Researcher: The target is a DUF7683 domain-containing protein from Pseudomonas, possibly a single domain of it: MTYEVYGIPANSDLAVFETDLPSTVNTETLASIMGWESEEDAFLDYRLTPEQISDIEHLATIELPKELALYLSCHA

The starting binder is an antibody Fv: VH: QVQLVQSGAEVKKPGASVKVSCKAFGYTFTDSTIHWVRQAPGQGLEWVGWINLRAGVAKYAQKFQGRVTMTRDTSISTAYMELSRLRSDDTAVYYCARSIFRFSPIGLDVWGQGTMVTVSS VL: DIQMTQSPSSVSASVGDRVTIACRASQDIYDNLNWYQQRPGKAPQLLIYAADILHSGVPSRFSGSGSGTDFTLTINSLQPEDFATYYCQQSFGPTSTFGGGTKLEIK

Predicted structure:
């Protein structure tokens, strides 16, 4: 399972930012951040909260464009 | 035209099962999530669950856990919801609806016409 | 489960009126709230997603506001086609919940 973050500007339905997350960001680490209770929960795109964005930035050692609406997505 | 077309009305007896189909047109079926939502006569909307059409993975509302199964057949662009051990309070219109883009839960932009399921003795 | 409480359950209004409908979540859902319109005998239609973003083709007299737990749908200058039932829906996390609905009737 691999994960990505994509970003959509306000009043648009088109992503203008996409990044794959490193393998250190996996289902186990994301389950704690996202509050997932089972593996099927990973199979939806989630609008990230400011706290979730911060946790992912720290875990992945990246900076995300916070002016966009950011979504977490999985690829099986 | 993007649209979802559902199977016809069903009349069932208590204890039976029903399987409702939802066929998609006009977009890439596997790039979406289908939600199932029901509405009892004169009542509000009740979320039943979703299925990720690419992975075939589903999540159900707790109320339906153990009685509902959501599946799909990608070769005919069709999603299914099966509800078992029917009882009279399962009488409702059952809708399928597509998320606005990709697997996002942010809105259901295309809805099927609904399938009336009547459970009576 | 996140509970969604809509108020009022019904409202009577005239063409040209301004109407507001409220939706309250039992916990912080940030901006993960959607609004739907349902005319009698029809499937629901998406009006607003992410609390305040108008869905394509929805008239500008509709607007949404709020974040956290308290949200509002506003309809400015009601038209005859706006008499319907309105539902909010939270889409925070892996499950979803609809509000009980608000029926908007002609006075």
């Amino acid at each position: 399972m691999t994960y990505e973050v994509y970003g959509i500007p306000a009043n648009s339905d088109l992503a203008v930012f996409e990044t794959d997350l490193p393998s250190t960001v996996n289902t186990e680490t994301l389950a704690s951040i996202m509050g997932w209770e089972s593996e099927e929960d990973a199979f939806l795109d989630y609008r990230l909260t400011p706290e979730q964005i911060s946790d992912i930035e720290h875990l992945a050692t990246i900076e995300l464009p916070k002016e966009l609406a950011l979504y977490l997505s999985c690829h099986a | 035209q993007v649209q979802l077309v559902q199977s016809g009305a069903e009349v069932k007896k208590p204890g039976a099962s029903v399987k409702v189909s939802c066929k998609a047109f006009g977009y890439t079926f596997t790039d979406s999530t289908i939600h199932w939502v029901r509405q009892a006569p004169g009542q509000g909307l009740e979320w039943v669950g979703w299925i990720n059409l690419r992975a075939g993975v589903a999540k159900y509302a707790q109320k339906f856990q153990g009685r509902v199964t959501m599946t799909r057949d990608t070769s005919i662009s069709t999603a299914y919801m099966e509800l078992s051990r029917l009882r009279s309070d399962d009488t409702a219109v059952y809708y399928c609806a597509r998320s606005i883009f990709r697997f996002s839960p942010i809105g259901l932009d295309v809805w099927g016409q609904g399938t009336m399921v009547t459970v009576s003795s | 489960d996140i509970q969604m409480t809509q108020s009022p359950s019904s409202v009577s209004a005239s063409v040209g009126d301004r109407v507001t409908i409220a939706c309250r979540a039992s916990q912080d859902i940030y901006d993960n709230l959607n609004w739907y319109q349902q005319r009698p005998g029809k499937a629901p239609q998406l009006l607003i997603y992410a609390a305040d973003i108008l869905h394509s083709g929805v008239p500008s007299r509709f607007s949404g506001s709020g974040s956290g737990t308290d949200f509002t749908l506003t309809i400015n200058s009601l038209q005859p086609e706006d008499f319907a039932t309105y539902y909010c829906q939270q889409s925070f996390g892996p499950t979803s919940t609809f509000g009980g609905g608000t029926k908007l009737e002609i006075k």

How does it sit on the target?

Modeller: All structures and outcomes here are computed predictions, so real binding may differ. Numbering is sequential along each chain; binder residues carry VH or VL, and unprefixed residues are the target's.

In CDR-H2, VH W50, VH N52, VH A55 and VH V57 surround F43 on a target helix, while VH K59 forms a salt bridge with D41. CDR-H3 reaches the strand residues Y6, I8 and Y71, with VH R102 pairing with E4. VL D31 pairs with R47, and VL Y30 rests against T49.

Researcher: Is predicted binding worse or better with VH V57Y, in CDR-H2?

Modeller: Worse. Tyrosine lies against E40 and F43 just as valine does, and VL D31 gains some contact with R47. The contacts don't explain the decline, though the ring may be too bulky here.

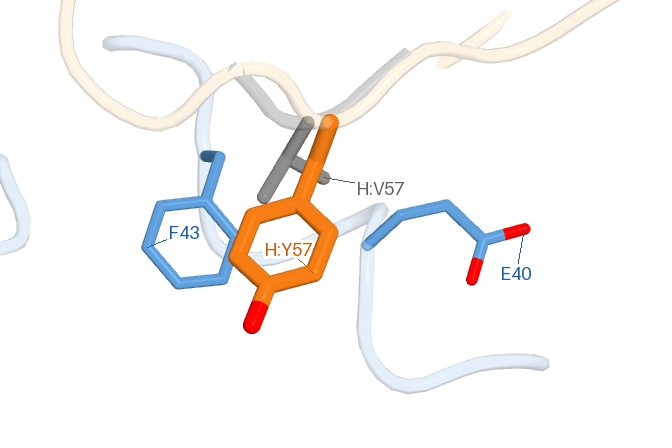
VH V57Y beside E40 and F43, with the old side chain gray, the new one orange and target residues blue. In every panel, a dashed line is a polar contact in that particular model; the text counts only contacts that most of the models share.

Researcher: Would the VH V57G mutant bind less or more avidly than the best design so far?

Modeller: Far less avidly, by prediction. Glycine only grazes F43, and neither it nor VH K59 nestles against E40. With tyrosine also unfavorable, this position seems to suit a compact hydrophobic side chain. Valine stays.

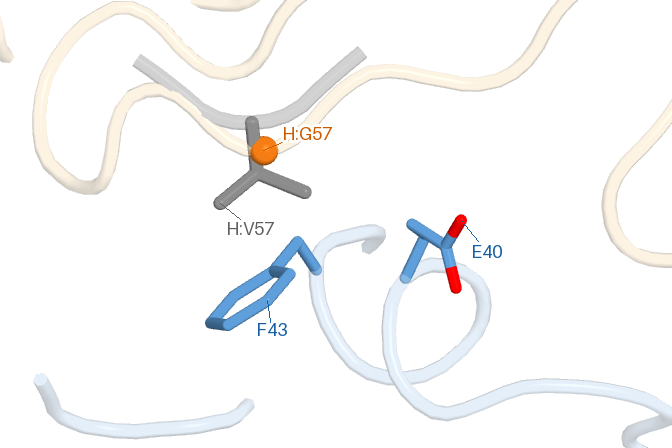
VH V57G with target E40 and F43.

Researcher: Does VH W50I, also in CDR-H2, weaken the interaction?

Modeller: Yes, it greatly weakens the predicted interaction. Tryptophan covers F43 and L44, whereas isoleucine reaches only L44. VH N52 also loses its packing against F43, and VH K59 against E40. The broad indole probably supports this whole patch.

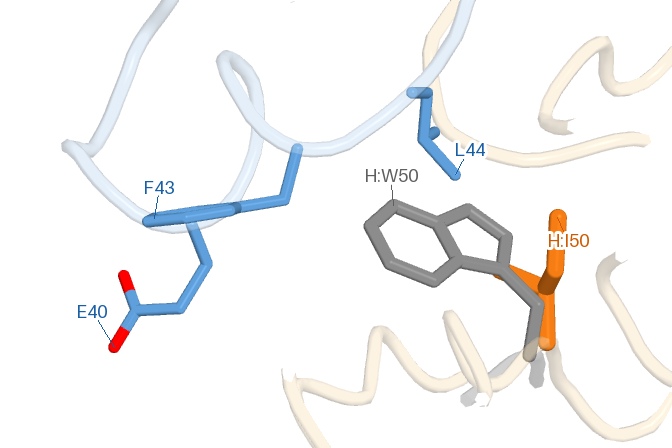
VH W50I with target E40, F43 and L44.

Researcher: Is binding worse or better with VH R54S, in the same loop?

Modeller: Neither; the prediction is about the same. Neither arginine nor serine holds a steady contact with the target, so there seems little to lose. The mutation is not kept.

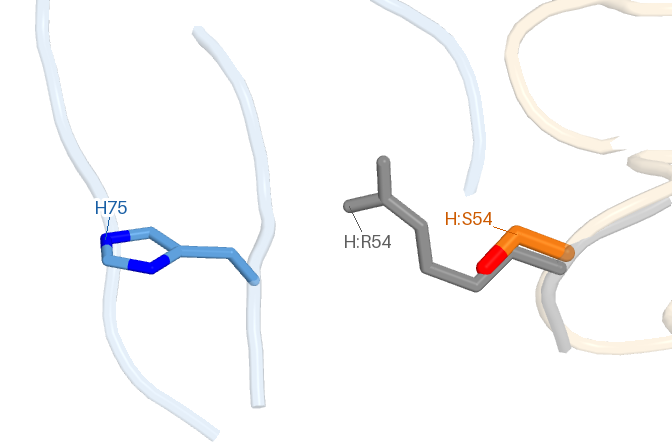
VH R54S with target H75.

Researcher: Does the VL G93F mutant, in CDR-L3, bind less or more avidly?

Modeller: About equally avidly, as modelled. Phenylalanine settles against L44 and Y46, which glycine only brushes, and VH T33 meets L44. However, VH K59 loses its packing against E40, perhaps offsetting those gains. Glycine stays.

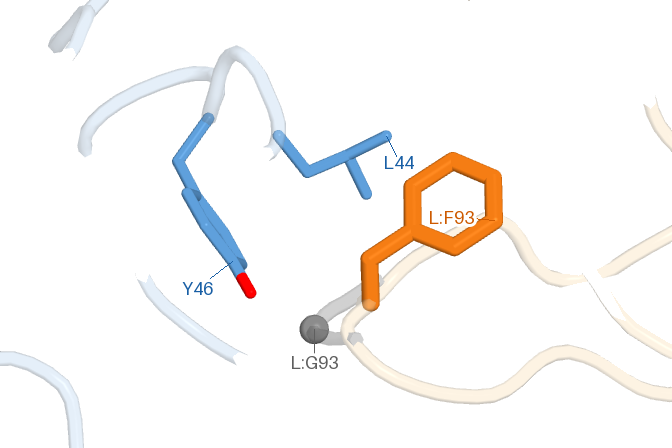
VL G93F with target L44 and Y46.

Researcher: Does VH S99A, at the base of CDR-H3, weaken the interaction?

Modeller: No, the predicted interaction tightens, making this the best design so far. Neither residue touches the target consistently, so contacts offer no explanation. Removing the hydroxyl might help the loop settle.

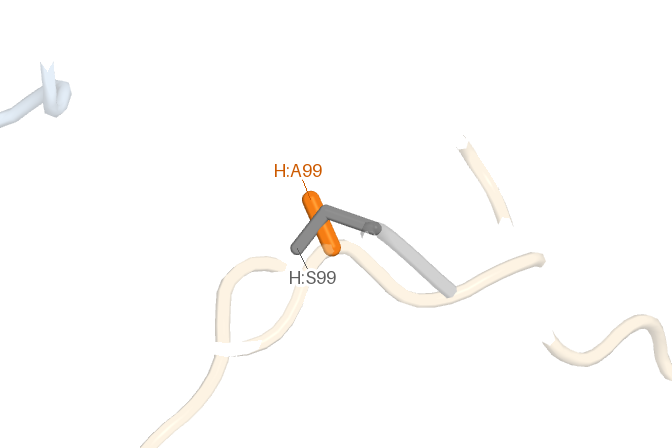
VH S99A, with no target residue close enough to draw.

Researcher: On that background, is binding worse or better with VH W50R?

Modeller: Worse, in the prediction. Arginine retains contact with L44 and hydrogen-bonds to the F43 backbone, but VH N52 loses its own bond to that backbone. Like isoleucine, arginine lacks tryptophan's packing against F43, which suggests that this packing matters.

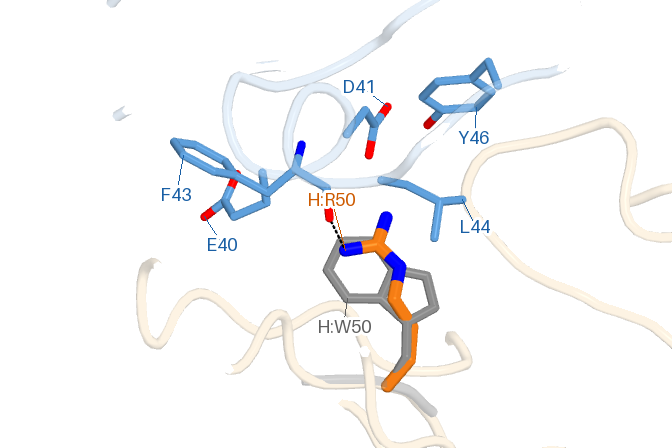
VH W50R with target E40, D41, F43, L44 and Y46.

Researcher: Would VH F101G, in CDR-H3, make binding less or more avid?

Modeller: It is expected to be about equally avid. Phenylalanine, initially against I8, lies against D45 in the best design so far; glycine merely skims Y6 and D45. A hydrophobic ring beside a carboxylate may contribute little. The mutation is not kept.

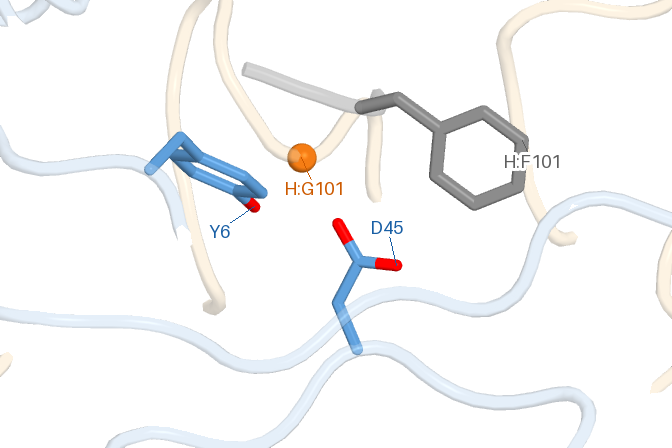
VH F101G with target Y6 and D45.

Researcher: Does VH T33I, in CDR-H1, weaken the interaction?

Modeller: No, the computed interaction is essentially unaffected. Isoleucine turns a glancing touch on L44 into fuller hydrophobic contact, and VH P105 gains contact with Y6. The extra contact brings no evident benefit, so threonine stays.

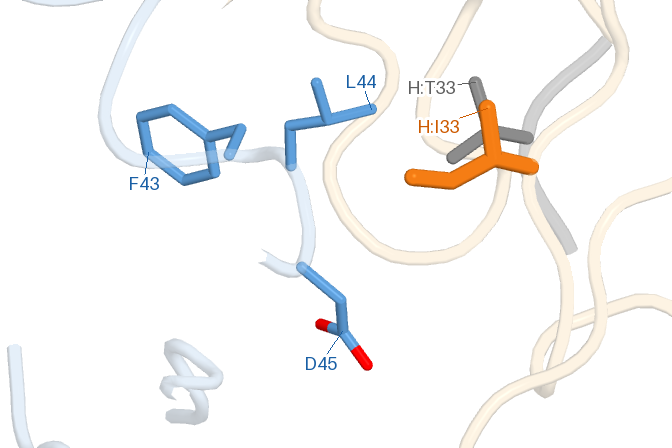
VH T33I with target F43, L44 and D45.

Researcher: Is binding worse or better with VH S104G, in CDR-H3?

Modeller: Neither; predicted binding hardly changes. Serine only brushes I8 and Y71, and glycine has no lasting contact. Those light touches appear dispensable, but removing them gains nothing, and serine remains.

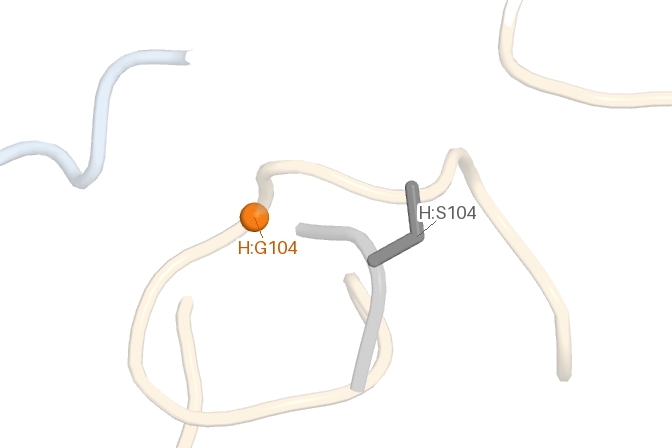
VH S104G, with the old binder laid onto the new pose and no target residue close enough to draw.

Researcher: Does the VH F101R mutant bind less or more avidly than the best design so far?

Modeller: More avidly, by prediction, and the mutation is carried forward. In place of the ring against D45, arginine makes a salt bridge with E4 and a hydrogen bond to S73. Since simply removing the ring changes little, the gain plausibly comes from a long, positive side chain reaching these polar strand residues.

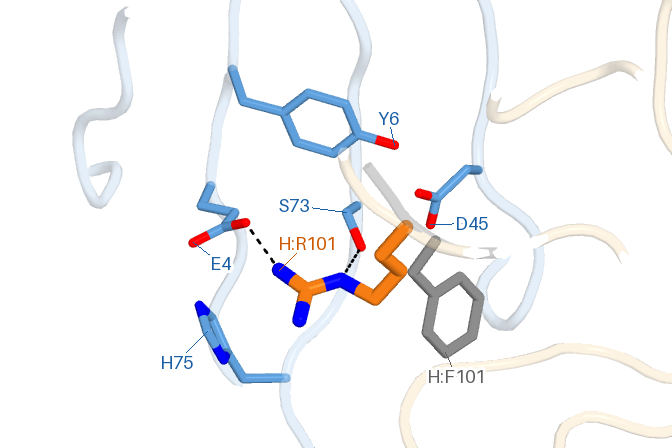
VH F101R with target E4, Y6, D45, S73 and H75.

Researcher: Does VH P105L, further along CDR-H3, weaken the interaction?

Modeller: Yes, it weakens the modelled interaction. Proline, initially beside L44, now nestles against Y6, I8 and Y71. Leucine keeps only Y71, although VH R101 gains a salt bridge with D45. Leucine may fit this hydrophobic strand surface less well than the compact ring.

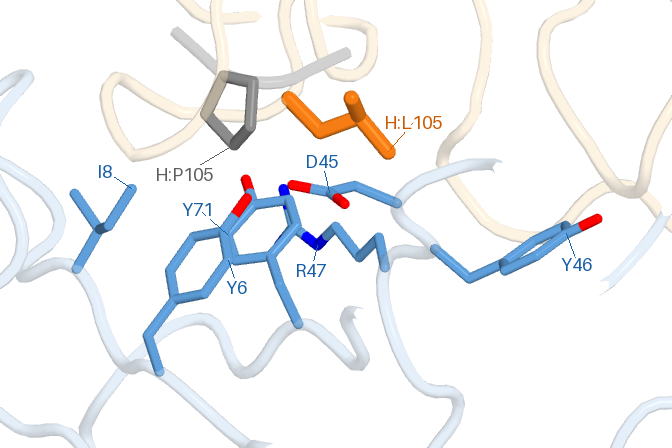
VH P105L with target Y6, I8, D45, Y46, R47 and Y71.

Researcher: Is binding worse or better with VH P105I?

Modeller: Neither; it is predicted to be about the same. Isoleucine holds none of proline's contacts, VH K59 loses a salt bridge with E40, and VH R102 loses a backbone hydrogen bond with A15. In exchange, D45 gains a salt bridge with VH R101 and a backbone hydrogen bond from VH R102, while VH S104 meets I8. This rearrangement may compensate, so lost proline contacts alone cannot explain the leucine result. Proline stays.

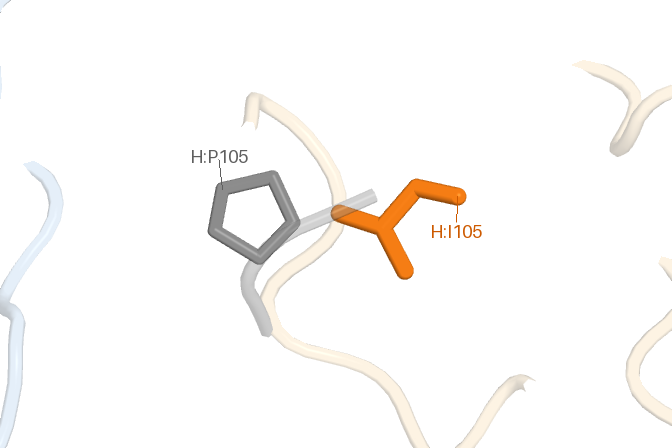
VH P105I, with the old binder laid onto the new pose and no target residue close enough to draw.

Researcher: Would the VH F103V mutant, in the same loop, bind less or more avidly?

Modeller: More avidly, as computed, and it becomes the best design so far. Phenylalanine, initially at D45, now lies against D13 in a target loop, and valine keeps that contact. Elsewhere, VH I106, VL D31 and VL A50 close around R47. The smaller side chain may let both chains sit more snugly.

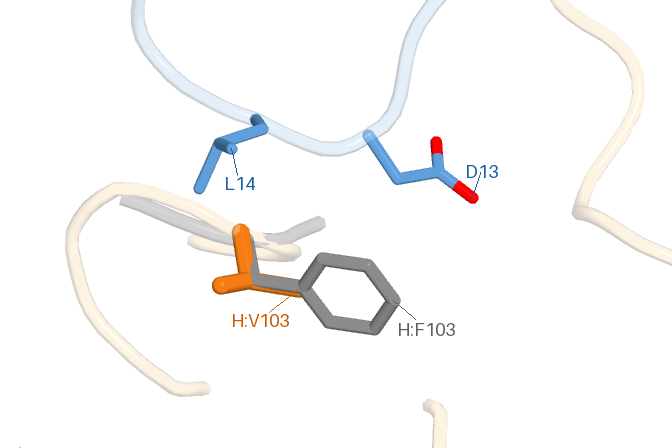
VH F103V with target D13 and L14.

Researcher: Does VH R101K weaken the interaction?

Modeller: No, the predicted interaction is essentially unaffected. Like arginine in this design, lysine lies along Y6 and hydrogen-bonds to S73, but it lacks the E4 salt bridge. That bridge therefore seems dispensable. Arginine is retained.

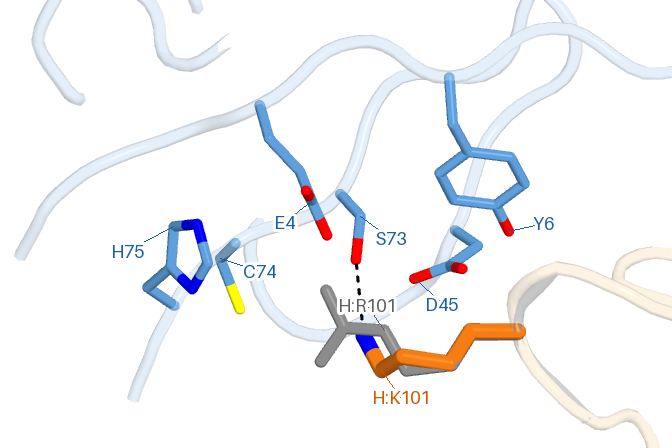
VH R101K with target E4, Y6, D45, S73, C74 and H75.

Researcher: Is binding worse or better with VH A55F, in CDR-H2?

Modeller: Neither; modelled binding is about the same. Phenylalanine keeps alanine's contact with F43 and extends to C74, H75 and A76. Covering this end of the target chain apparently adds little, so alanine stays.

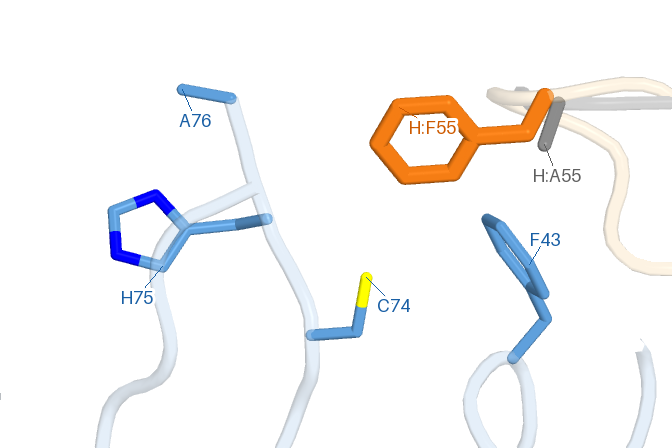
VH A55F with target F43, C74, H75 and A76.

Researcher: Does the VH R54E mutant bind less or more avidly?

Modeller: About equally avidly, by prediction. Arginine now grazes A76, and glutamate only skims C74, H75 and A76. Together with the serine result, this suggests that charge matters little at this edge. The mutation is not kept.

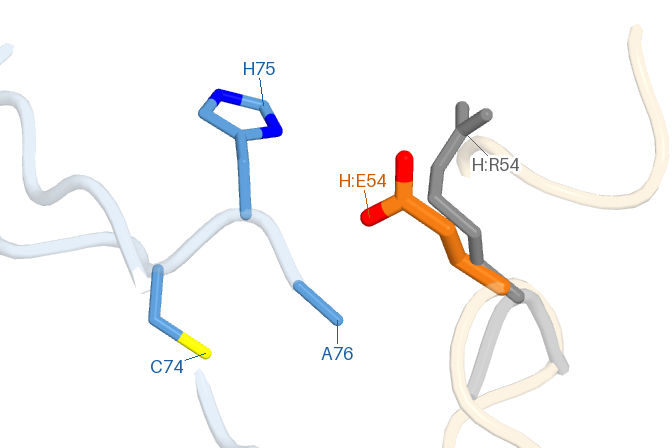
VH R54E with target C74, H75 and A76.

Researcher: Which design is best overall?

Modeller: The one combining VH S99A, VH F101R and VH F103V. It is predicted to bind far better than the start, with a confidently modelled interface. Its sequence is: VH: QVQLVQSGAEVKKPGASVKVSCKAFGYTFTDSTIHWVRQAPGQGLEWVGWINLRAGVAKYAQKFQGRVTMTRDTSISTAYMELSRLRSDDTAVYYCARAIRRVSPIGLDVWGQGTMVTVSS VL: DIQMTQSPSSVSASVGDRVTIACRASQDIYDNLNWYQQRPGKAPQLLIYAADILHSGVPSRFSGSGSGTDFTLTINSLQPEDFATYYCQQSFGPTSTFGGGTKLEIK

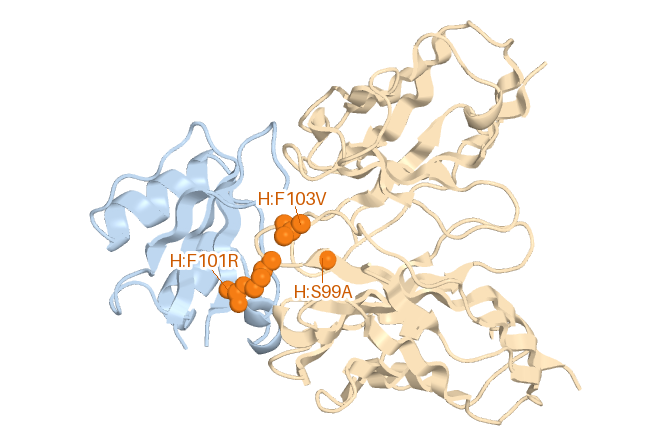
The whole final complex, with the target pale blue, the binder pale orange and side chains that differ from the start as orange spheres.

Researcher: What does this target want from a binder?

Modeller: Around F43 and L44, the predictions favor broad aromatic cover from VH W50 and a compact hydrophobic residue at VH V57, with VH N52 bonding to the target backbone. In CDR-H3, they favor alanine at VH 99, a long, positive side chain reaching Y6 and S73 at VH 101, and valine over phenylalanine at VH 103. Proline suits VH 105, though isoleucine is tolerated.

The modelled interface also matches charges, at positions not varied here: VH K59 with E40 and D41, VH R102 with E4 and E18, and VL D31 with R47.

The predictions disfavor isoleucine or arginine at VH 50, glycine or tyrosine at VH 57, and leucine at VH 105. They give no clear reward for extra hydrophobic contact at VH 33, VH 55 or VL 93, or for changing the charge at VH 54.